Side-chain changes in a nanobody modelled against a Pseudomonadota sigma factor

The nanobody covers a mostly helical surface of a sigma factor from Pseudomonadota, where arginines lie among hydrophobic side chains beside a short loop. Nothing here was measured: both the structures and the effects on binding are computed predictions.

Target sequence: MGSATDGQQQLHILYRDHHGWLQGWLRKRLGDREQAADVAQDTFLRLLVSGRFPGDKESRSYLAQIARNLVIDQWRRLRIERAYLESIAHLPDPTRRVVNSY

Starting nanobody sequence: QVQLQESGGGLVQAGGSLKLSCTASGLIDDIFAMGWFRQIARKKREFVASILFINDYTNYLDSVKGRFIISRDDAKNTLYLQMNSLKPEDTAVYYCAAGGEPDILKDPSEVDYWGQGTQVTVSS

Structure prediction before any mutation:
């Protein structure tokens, strides 16, 4: 029953107390319920992986900051993907190239 | 730094249409939302419409819903506002706005970049 078990208990309490609020807060900011739910879930996964937990009175601001950074990272990745796809839009089907390159 | 340049304003009869454009240039990679605000006389700038880039979510001022359509052309870095069924009370200076935060752009105090504005005048 090491520190991993203690972190799981802390995560459970944070999730119980704040998940509903975080999902609602994200829905208002993003306008999309499904994306808000996905980002909320990823926020708690980030806590689990990092093992860093906020104090009681900082919990919501800490969660909101993680969620904000996840959305920024998601958008930056989407923008890179779109730029790549646009740069190759005039080329032959990428699937044919992948098949031929083995 | 981001520069926003509006165009498409002008004088139009009530019931008519105009299409506003706003071209963004400079360090545009950090822009997450764009929108339109308007200013009537000396009043505060009023939210009109916005679009959030990550999911194309749009939001509108209630009095313009069904008449105004916001859209963008990502390849041209251009935001549009199609304004239909224009009324004299839509007369205002329209400002293009951009935000560096990944959320819906609705409050003028949260706008990071403003255009110079374009006049729209709707006559009866």
């Amino acid at each position: 029953m090491g520190s991993a078990t203690d972190g799981q208990q802390q995560l459970h309490i944070l999730y119980r107390d704040h998940h509903g609020w975080l999902q609602g807060w994200l829905r208002k900011r993003l306008g999309d319920r499904e994306q808000a739910a996905d980002v909320a879930q990823d926020t708690f996964l980030r806590l689990l992986v990092s093992g860093r937990f906020p104090g009681d009175k900082e919990s919501r601001s800490y969660l909101a900051q993680i969620a904000r950074n996840l959305v920024i990272d998601q958008w930056r990745r989407l923008r890179i993907e779109r730029a790549y796809l646009e740069s190759i839009a005039h080329l032959p089907d990428p699937t044919r190239r992948v098949v031929n390159s083995y | 730094q981001v520069q926003l340049q509006e165009s498409g304003g002008g004088l139009v009869q009530a019931g008519g249409s105009l299409k506003l454009s706003c071209t963004a240039s400079g360090l545009i990679d950090d822009i997450f939302a764009m929108g339109w605000f308007r200013q009537i006389a000396r009043k505060k700038r009023e939210f009109v419409a916005s679009i959030l880039f990550i999911n194309d979510y749009t939001n509108y001022l209630d009095s313009v819903k069904g008449r105004f359509i916001i859209s963008r052309d990502d390849a041209k870095n251009t935001l549009y506002l199609q304004m239909n069924s224009l009324k004299p009370e839509d007369t205002a200076v329209y400002y293009c706005a951009a935000g560096g935060e990944p959320d819906i752009l609705k409050d003028p105090s949260e706008v990071d970049y403003w255009g110079q504005g374009t006049q729209v005048t709707v006559s009866s």

Residues are numbered sequentially along each chain, not by an antibody scheme. At the start, the binder's CDR1 loop meets the target helix bearing Trp75, CDR2 reaches from that helix to target Leu30 and Gly31, and CDR3 spans target Arg29 and Arg68. Every change is in the binder, and each variant is compared with the parent sequence, the best design up to that point.

Changing tyrosine 57 to phenylalanine and glutamate 101 to aspartate makes predicted affinity much lower. In the parent sequence, Tyr57 rests on target Gly31 and Glu101 forms a salt bridge with target Arg68. The shorter acid may not reach the arginine, but the variant cannot be placed reliably on the target, so its contacts are unknown.

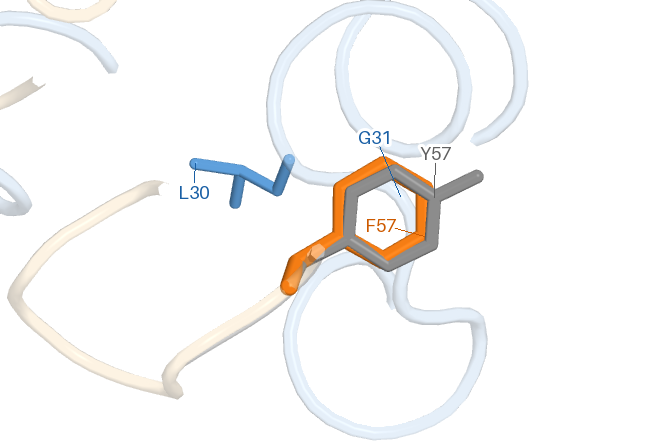
Tyrosine 57 to phenylalanine, overlaid on the parent pose near target Leu30 and Gly31, with the old side chain gray, the new one orange and target residues blue. These views use one predicted model apiece and draw its polar contacts as dashes; the discussion ignores those that don't recur across predictions.

A variant with leucine 52 to threonine, phenylalanine 53 to tryptophan and aspartate 103 to methionine is predicted to bind much more weakly. The original residues meet target Leu30, Trp75 and Arg29, respectively. No dependable binding mode emerges, perhaps because a small polar residue and a larger ring fit the hydrophobic surface poorly.

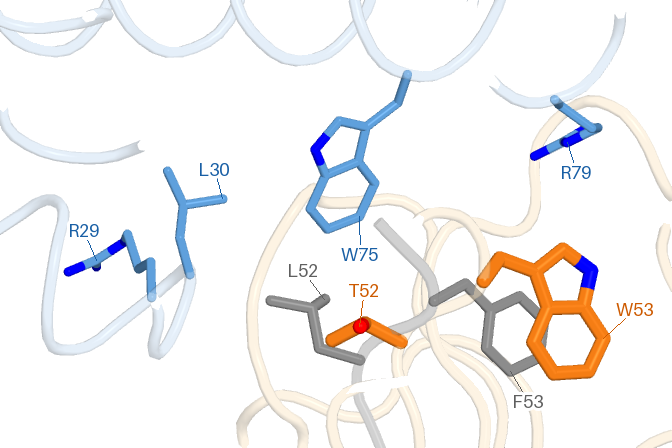
Phenylalanine 53 to tryptophan and leucine 52 to threonine, with target Arg29, Leu30, Trp75 and Arg79.

Aspartate 30 to glutamate, together with isoleucine 54 to leucine, is computed to be unfavorable. Glu30 keeps the charge of Asp30 but loses its salt bridge to target Arg76. Leu54 still lies against target Gln74 and Trp75 and also reaches Gln35. Either the lost bridge or the altered branching could be responsible.

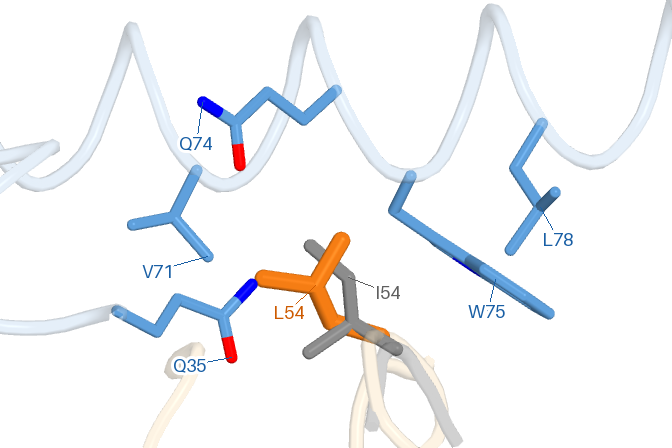
Isoleucine 54 to leucine, with target Gln35, Gln74 and Trp75.

Predicted affinity decreases sharply with asparagine 55 to arginine, tyrosine 57 to lysine and serine 109 to aspartate. Asn55 had hydrogen-bonded to target Gln35 and the backbone of target Leu30, Tyr57 had covered target Gly31, and Ser109 had no lasting contact. The new pose is uncertain, but long cationic side chains may be unsuitable near this arginine-rich surface.

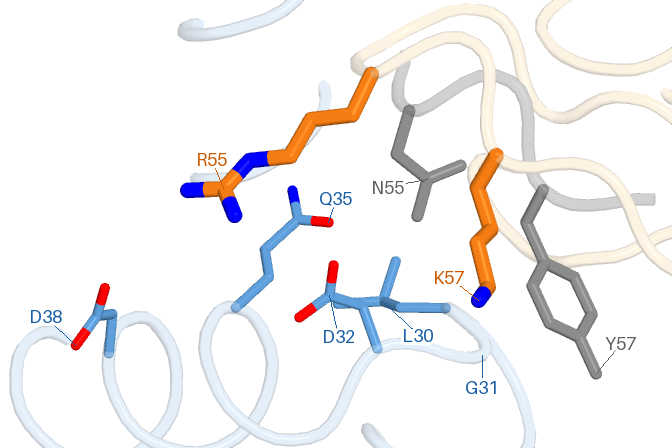
Asparagine 55 to arginine and tyrosine 57 to lysine, with target Leu30, Gly31, Asp32 and Gln35.

For leucine 52 to glutamine, proline 102 to valine and aspartate 103 to histidine, the predicted effect is strongly negative. In the parent sequence, Pro102 nestles against target Arg68, Val71 and Ile72, and its ring probably helps shape CDR3. The other changes alter the partners of target Leu30 and Arg29, and without a trustworthy complex the cause stays open.

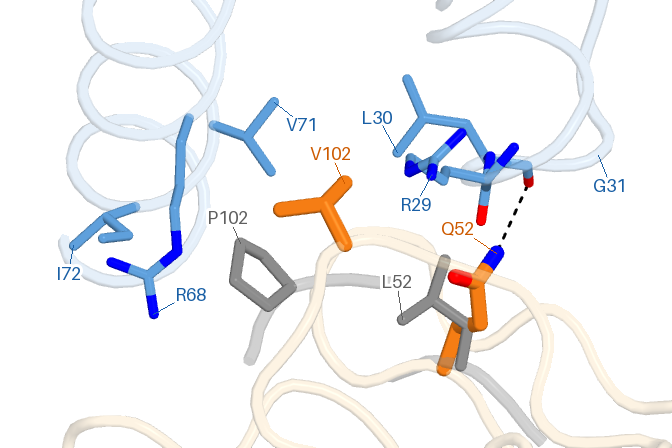
Proline 102 to valine and leucine 52 to glutamine, with target Leu30, Arg68, Val71 and Ile72.

Changing aspartate 30 to asparagine and tyrosine 57 to glutamine leaves predicted affinity essentially unchanged. A hydrogen bond replaces the salt bridge to target Arg76, Gln57 takes over the contact with target Gly31, and binder Asn55 gains packing against target Gln35. Neither the charge at position 30 nor the ring at 57 appears essential. The parent sequence is retained.

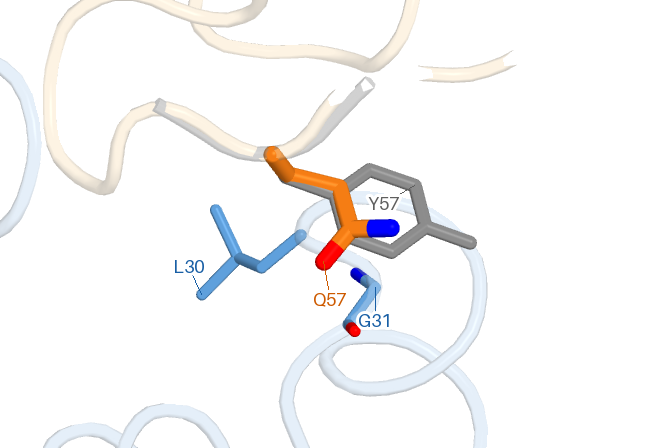
Tyrosine 57 to glutamine, with target Leu30 and Gly31.

Predicted affinity is far lower with asparagine 55 to methionine, proline 102 to leucine and aspartate 103 to glutamate. Methionine cannot reproduce the amide hydrogen bonds to target Leu30 and Gln35, leucine lacks the compact ring that sat by target Val71, and glutamate lengthens the acid facing target Arg29. Any of these could matter, as the variant has no well-defined placement.

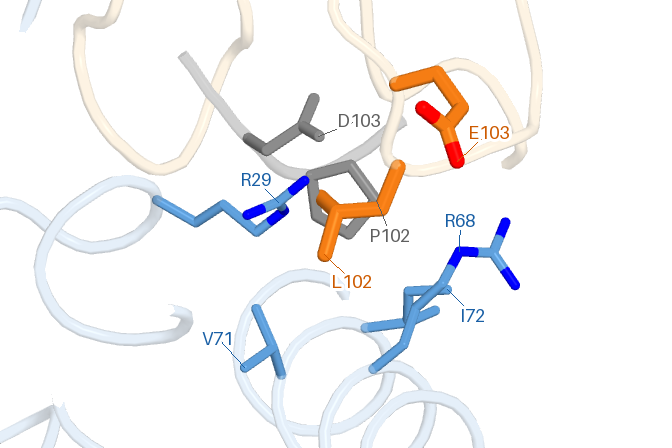
Proline 102 to leucine and aspartate 103 to glutamate, with target Arg29, Arg68, Val71 and Ile72.

The combination of leucine 52 to threonine, isoleucine 54 to proline and isoleucine 104 to leucine is computed to be highly unfavorable. In the parent sequence, Leu52 and Ile104 both touch target Leu30, and Ile104 makes a backbone-to-backbone hydrogen bond with target Arg29. Proline might also distort CDR2 beside target Trp75, though the model is too uncertain to show this.

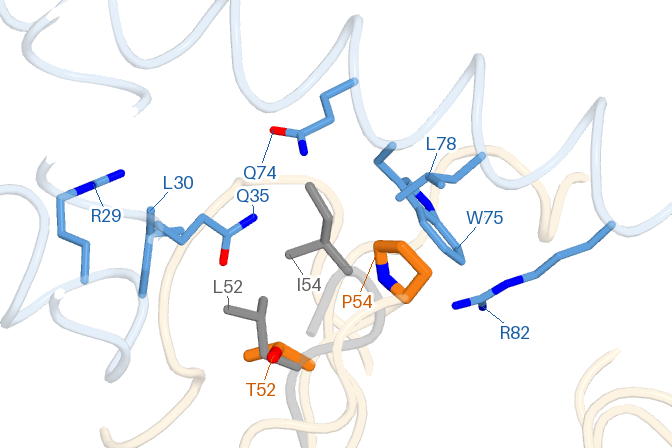
Isoleucine 54 to proline and leucine 52 to threonine, overlaid on the parent pose near target Leu30, Gln74 and Trp75.

With phenylalanine 53 to alanine and isoleucine 54 to leucine, the nanobody is predicted to bind far more weakly. Both original residues lean on target Trp75, and the variant finds no reliable pose. Because Leu54 kept its contacts in an earlier variant, removal of the aromatic ring is the likelier cause.

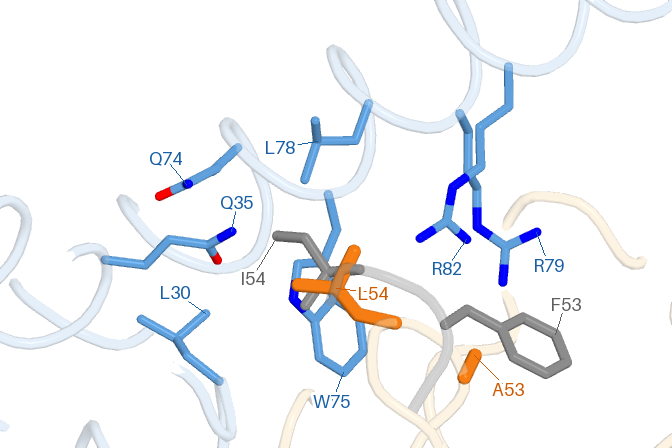
Isoleucine 54 to leucine and phenylalanine 53 to alanine, with target Gln74, Trp75, Leu78 and Arg79.

Aspartate 30 to leucine, phenylalanine 32 to asparagine and aspartate 103 to glycine have a large negative predicted effect. They remove the acids paired with target Arg76 and Arg29, along with the ring covering target Ile72 and Trp75. The resulting contacts are unresolved, but a small amide is plausibly a poor cover for that hydrophobic patch.

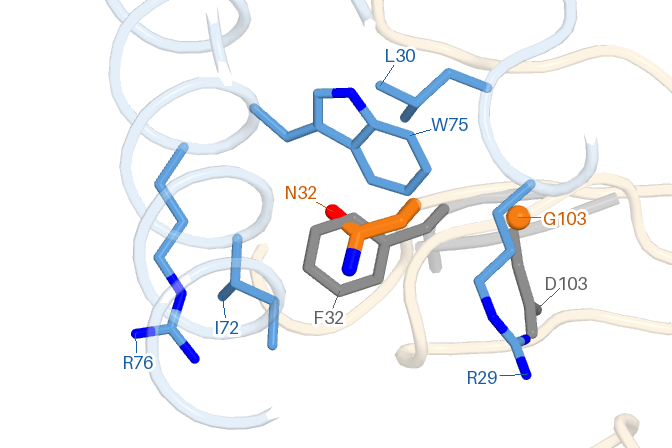
Phenylalanine 32 to asparagine and aspartate 103 to glycine, with target Arg29, Ile72 and Trp75.

After changing aspartate 29 to tyrosine, phenylalanine 53 to leucine and isoleucine 104 to arginine, predicted affinity decreases greatly. Asp29 had made a backbone hydrogen bond to target Arg79, and Phe53 had rested on target Trp75. In the parent pose, Arg104 would bring positive charge beside target Arg29 and Leu30, which may be why no convincing complex forms.

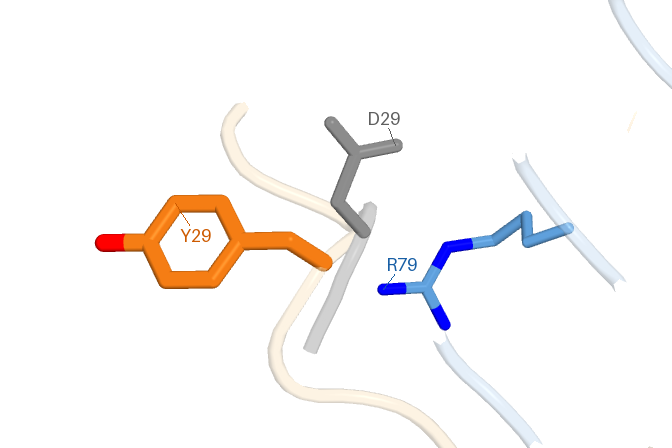
Aspartate 29 to tyrosine, overlaid on the parent pose near target Arg79.

A variant with aspartate 29 to serine, aspartate 30 to serine and aspartate 103 to glutamine is predicted to bind much more tightly. Gln103 stays against target Arg29, with a hydrogen bond in place of the salt bridge. Ser29 only grazes target Arg79, and Ser30 gives up the bridge to target Arg76. These contacts do not explain the gain, which cannot be assigned to any single change. This variant becomes the parent sequence.

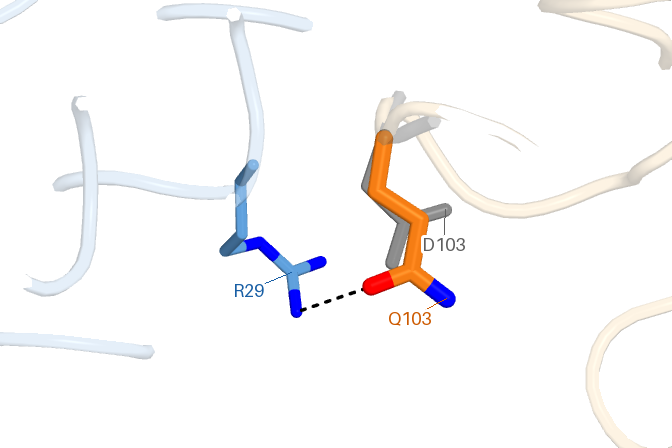
Aspartate 103 to glutamine, with target Arg29.

Predicted affinity increases with serine 29 to aspartate and glycine 99 to leucine. The restored Asp29 now forms a salt bridge with target Arg79, and binder Glu101 gains one with target Arg29. Like the glycine it replaces, Leu99 makes no persistent target contact, although it may influence the shape of CDR3. The new charge pairs plausibly account for the gain, and both changes are carried forward.

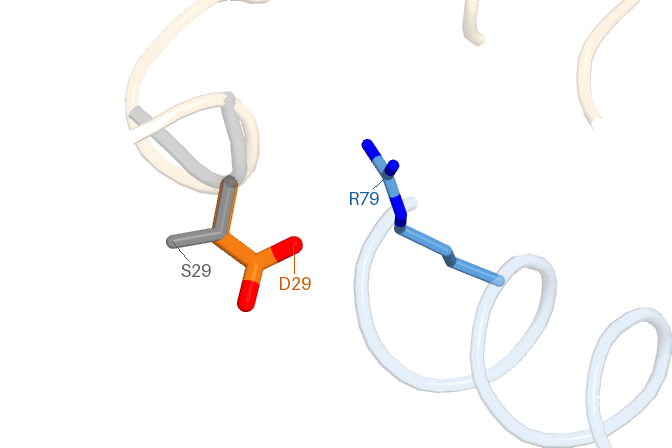
Serine 29 to aspartate, with target Arg79.

Leucine 52 to valine, asparagine 55 to valine and glutamine 103 to alanine are together computed to be very unfavorable. They shorten a hydrophobic partner of target Leu30 and remove the amides that hydrogen-bond to target Arg29, Leu30 and Gln35. Those losses may explain why the model cannot settle on a placement.

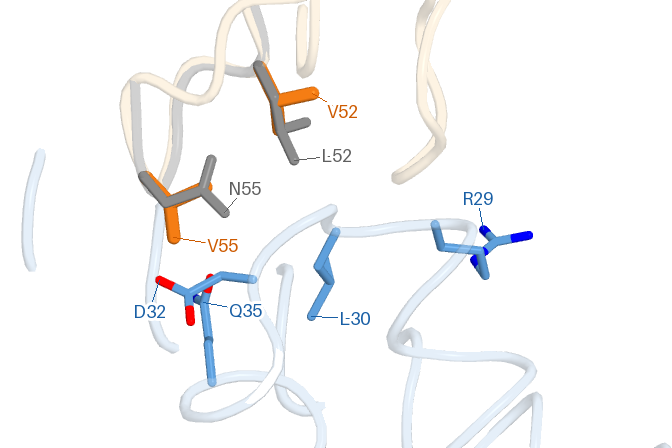
Asparagine 55 to valine and leucine 52 to valine, overlaid on the parent pose near target Arg29, Leu30, Asp32 and Gln35.

With isoleucine 31 to leucine, leucine 52 to aspartate and isoleucine 104 to leucine, predicted affinity is much lower. Ile31 only brushes target Trp75 in the parent sequence, whereas Leu52 and Ile104 sit against target Leu30. Burying a carboxylate there would probably be costly, though the variant's own contacts cannot be established.

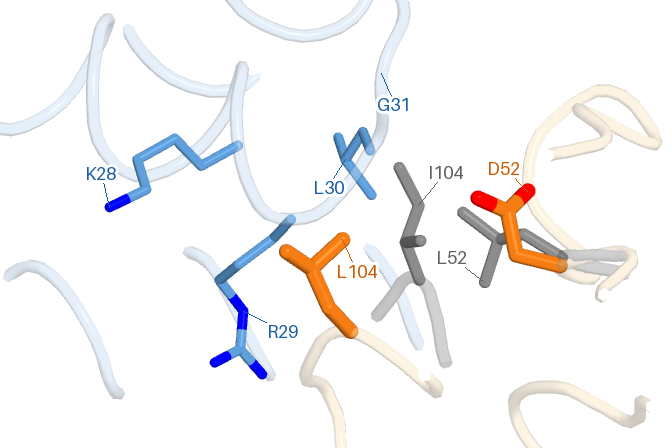
Isoleucine 104 to leucine and leucine 52 to aspartate, overlaid on the parent pose near target Lys28, Arg29, Leu30 and Gly31.

The predicted effect of isoleucine 28 to lysine, asparagine 55 to tryptophan and aspartate 56 to tyrosine is negative. Lys28 loses a marginal contact with target Arg79, and Trp55 covers target Leu30 and Gln35 without the former hydrogen bonds. Tyr56 lies along target Arg82 and hydrogen-bonds to it, binder Ile54 adds a backbone hydrogen bond to the same arginine, and binder Tyr57 shifts from target Gly31 to Asp32. The added contacts seemingly fail to offset those lost.

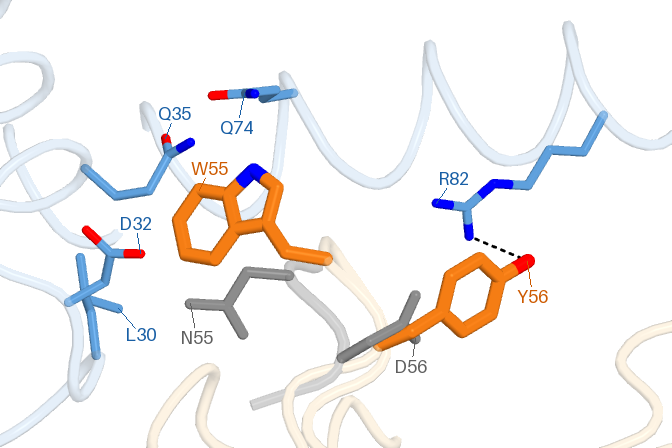
Asparagine 55 to tryptophan and aspartate 56 to tyrosine, with target Leu30, Asp32, Gln35 and Arg82.

Changing phenylalanine 32 to leucine and leucine 52 to phenylalanine gives a variant predicted to bind far more weakly. Leu32 still touches target Trp75 but no longer reaches Ile72, while Phe52 remains on target Leu30. Binder Glu101 loses its bridge to target Arg29, and binder Arg72 comes close to the like charge of target Arg82. The exchange of side-chain sizes may shift how the nanobody sits.

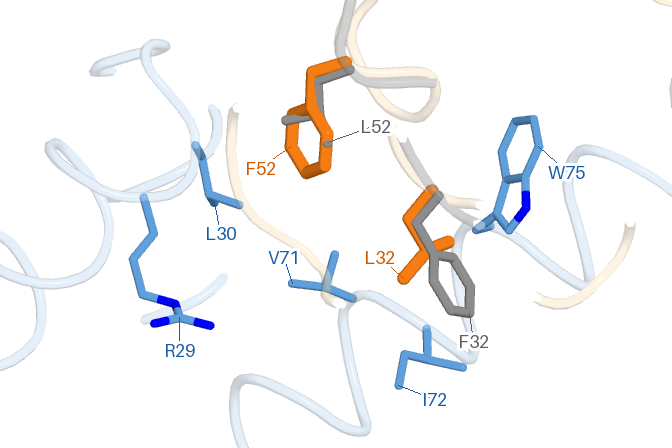
Phenylalanine 32 to leucine and leucine 52 to phenylalanine, with target Leu30, Ile72 and Trp75.

The best design overall carries aspartate 30 to serine, glycine 99 to leucine and aspartate 103 to glutamine, with position 29 returned to aspartate. Its predicted affinity is much higher than that of the starting nanobody, and its interface is modelled with moderate confidence.

Final nanobody sequence: QVQLQESGGGLVQAGGSLKLSCTASGLIDSIFAMGWFRQIARKKREFVASILFINDYTNYLDSVKGRFIISRDDAKNTLYLQMNSLKPEDTAVYYCAALGEPQILKDPSEVDYWGQGTQVTVSS

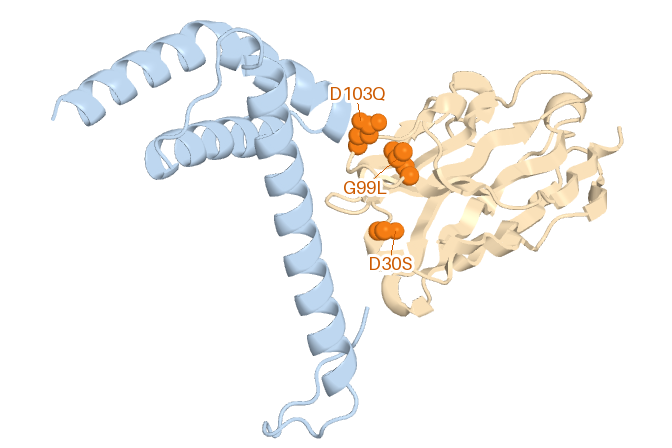
The whole final complex, with the target pale blue, the binder pale orange and side chains that differ from the start as orange spheres.

The predictions favor a binder with a closely fitted hydrophobic center: Phe32, Phe53 and Ile54 around target Trp75, Leu52 and Ile104 on target Leu30, and Pro102 against target Arg68, Val71 and Ile72. Beside it they favor neutral hydrogen-bonding amides, with Asn55 facing target Gln35 and the Leu30 backbone, and Gln103 facing target Arg29. Because every variant combines changes, these preferences for individual positions are inferences.

Acids appear useful at particular sites. Binder Asp29 pairs with target Arg79, Glu101 with target Arg29 and Arg68, and framework Asp74 with target Arg82. Yet the arginine-rich surface does not call for negative charge everywhere, since the best design is neutral at positions 30 and 103. The predictions argue against resizing the central hydrophobic residues or making them polar, against replacing Pro102 or Asn55, and against adding positive charge at the interface.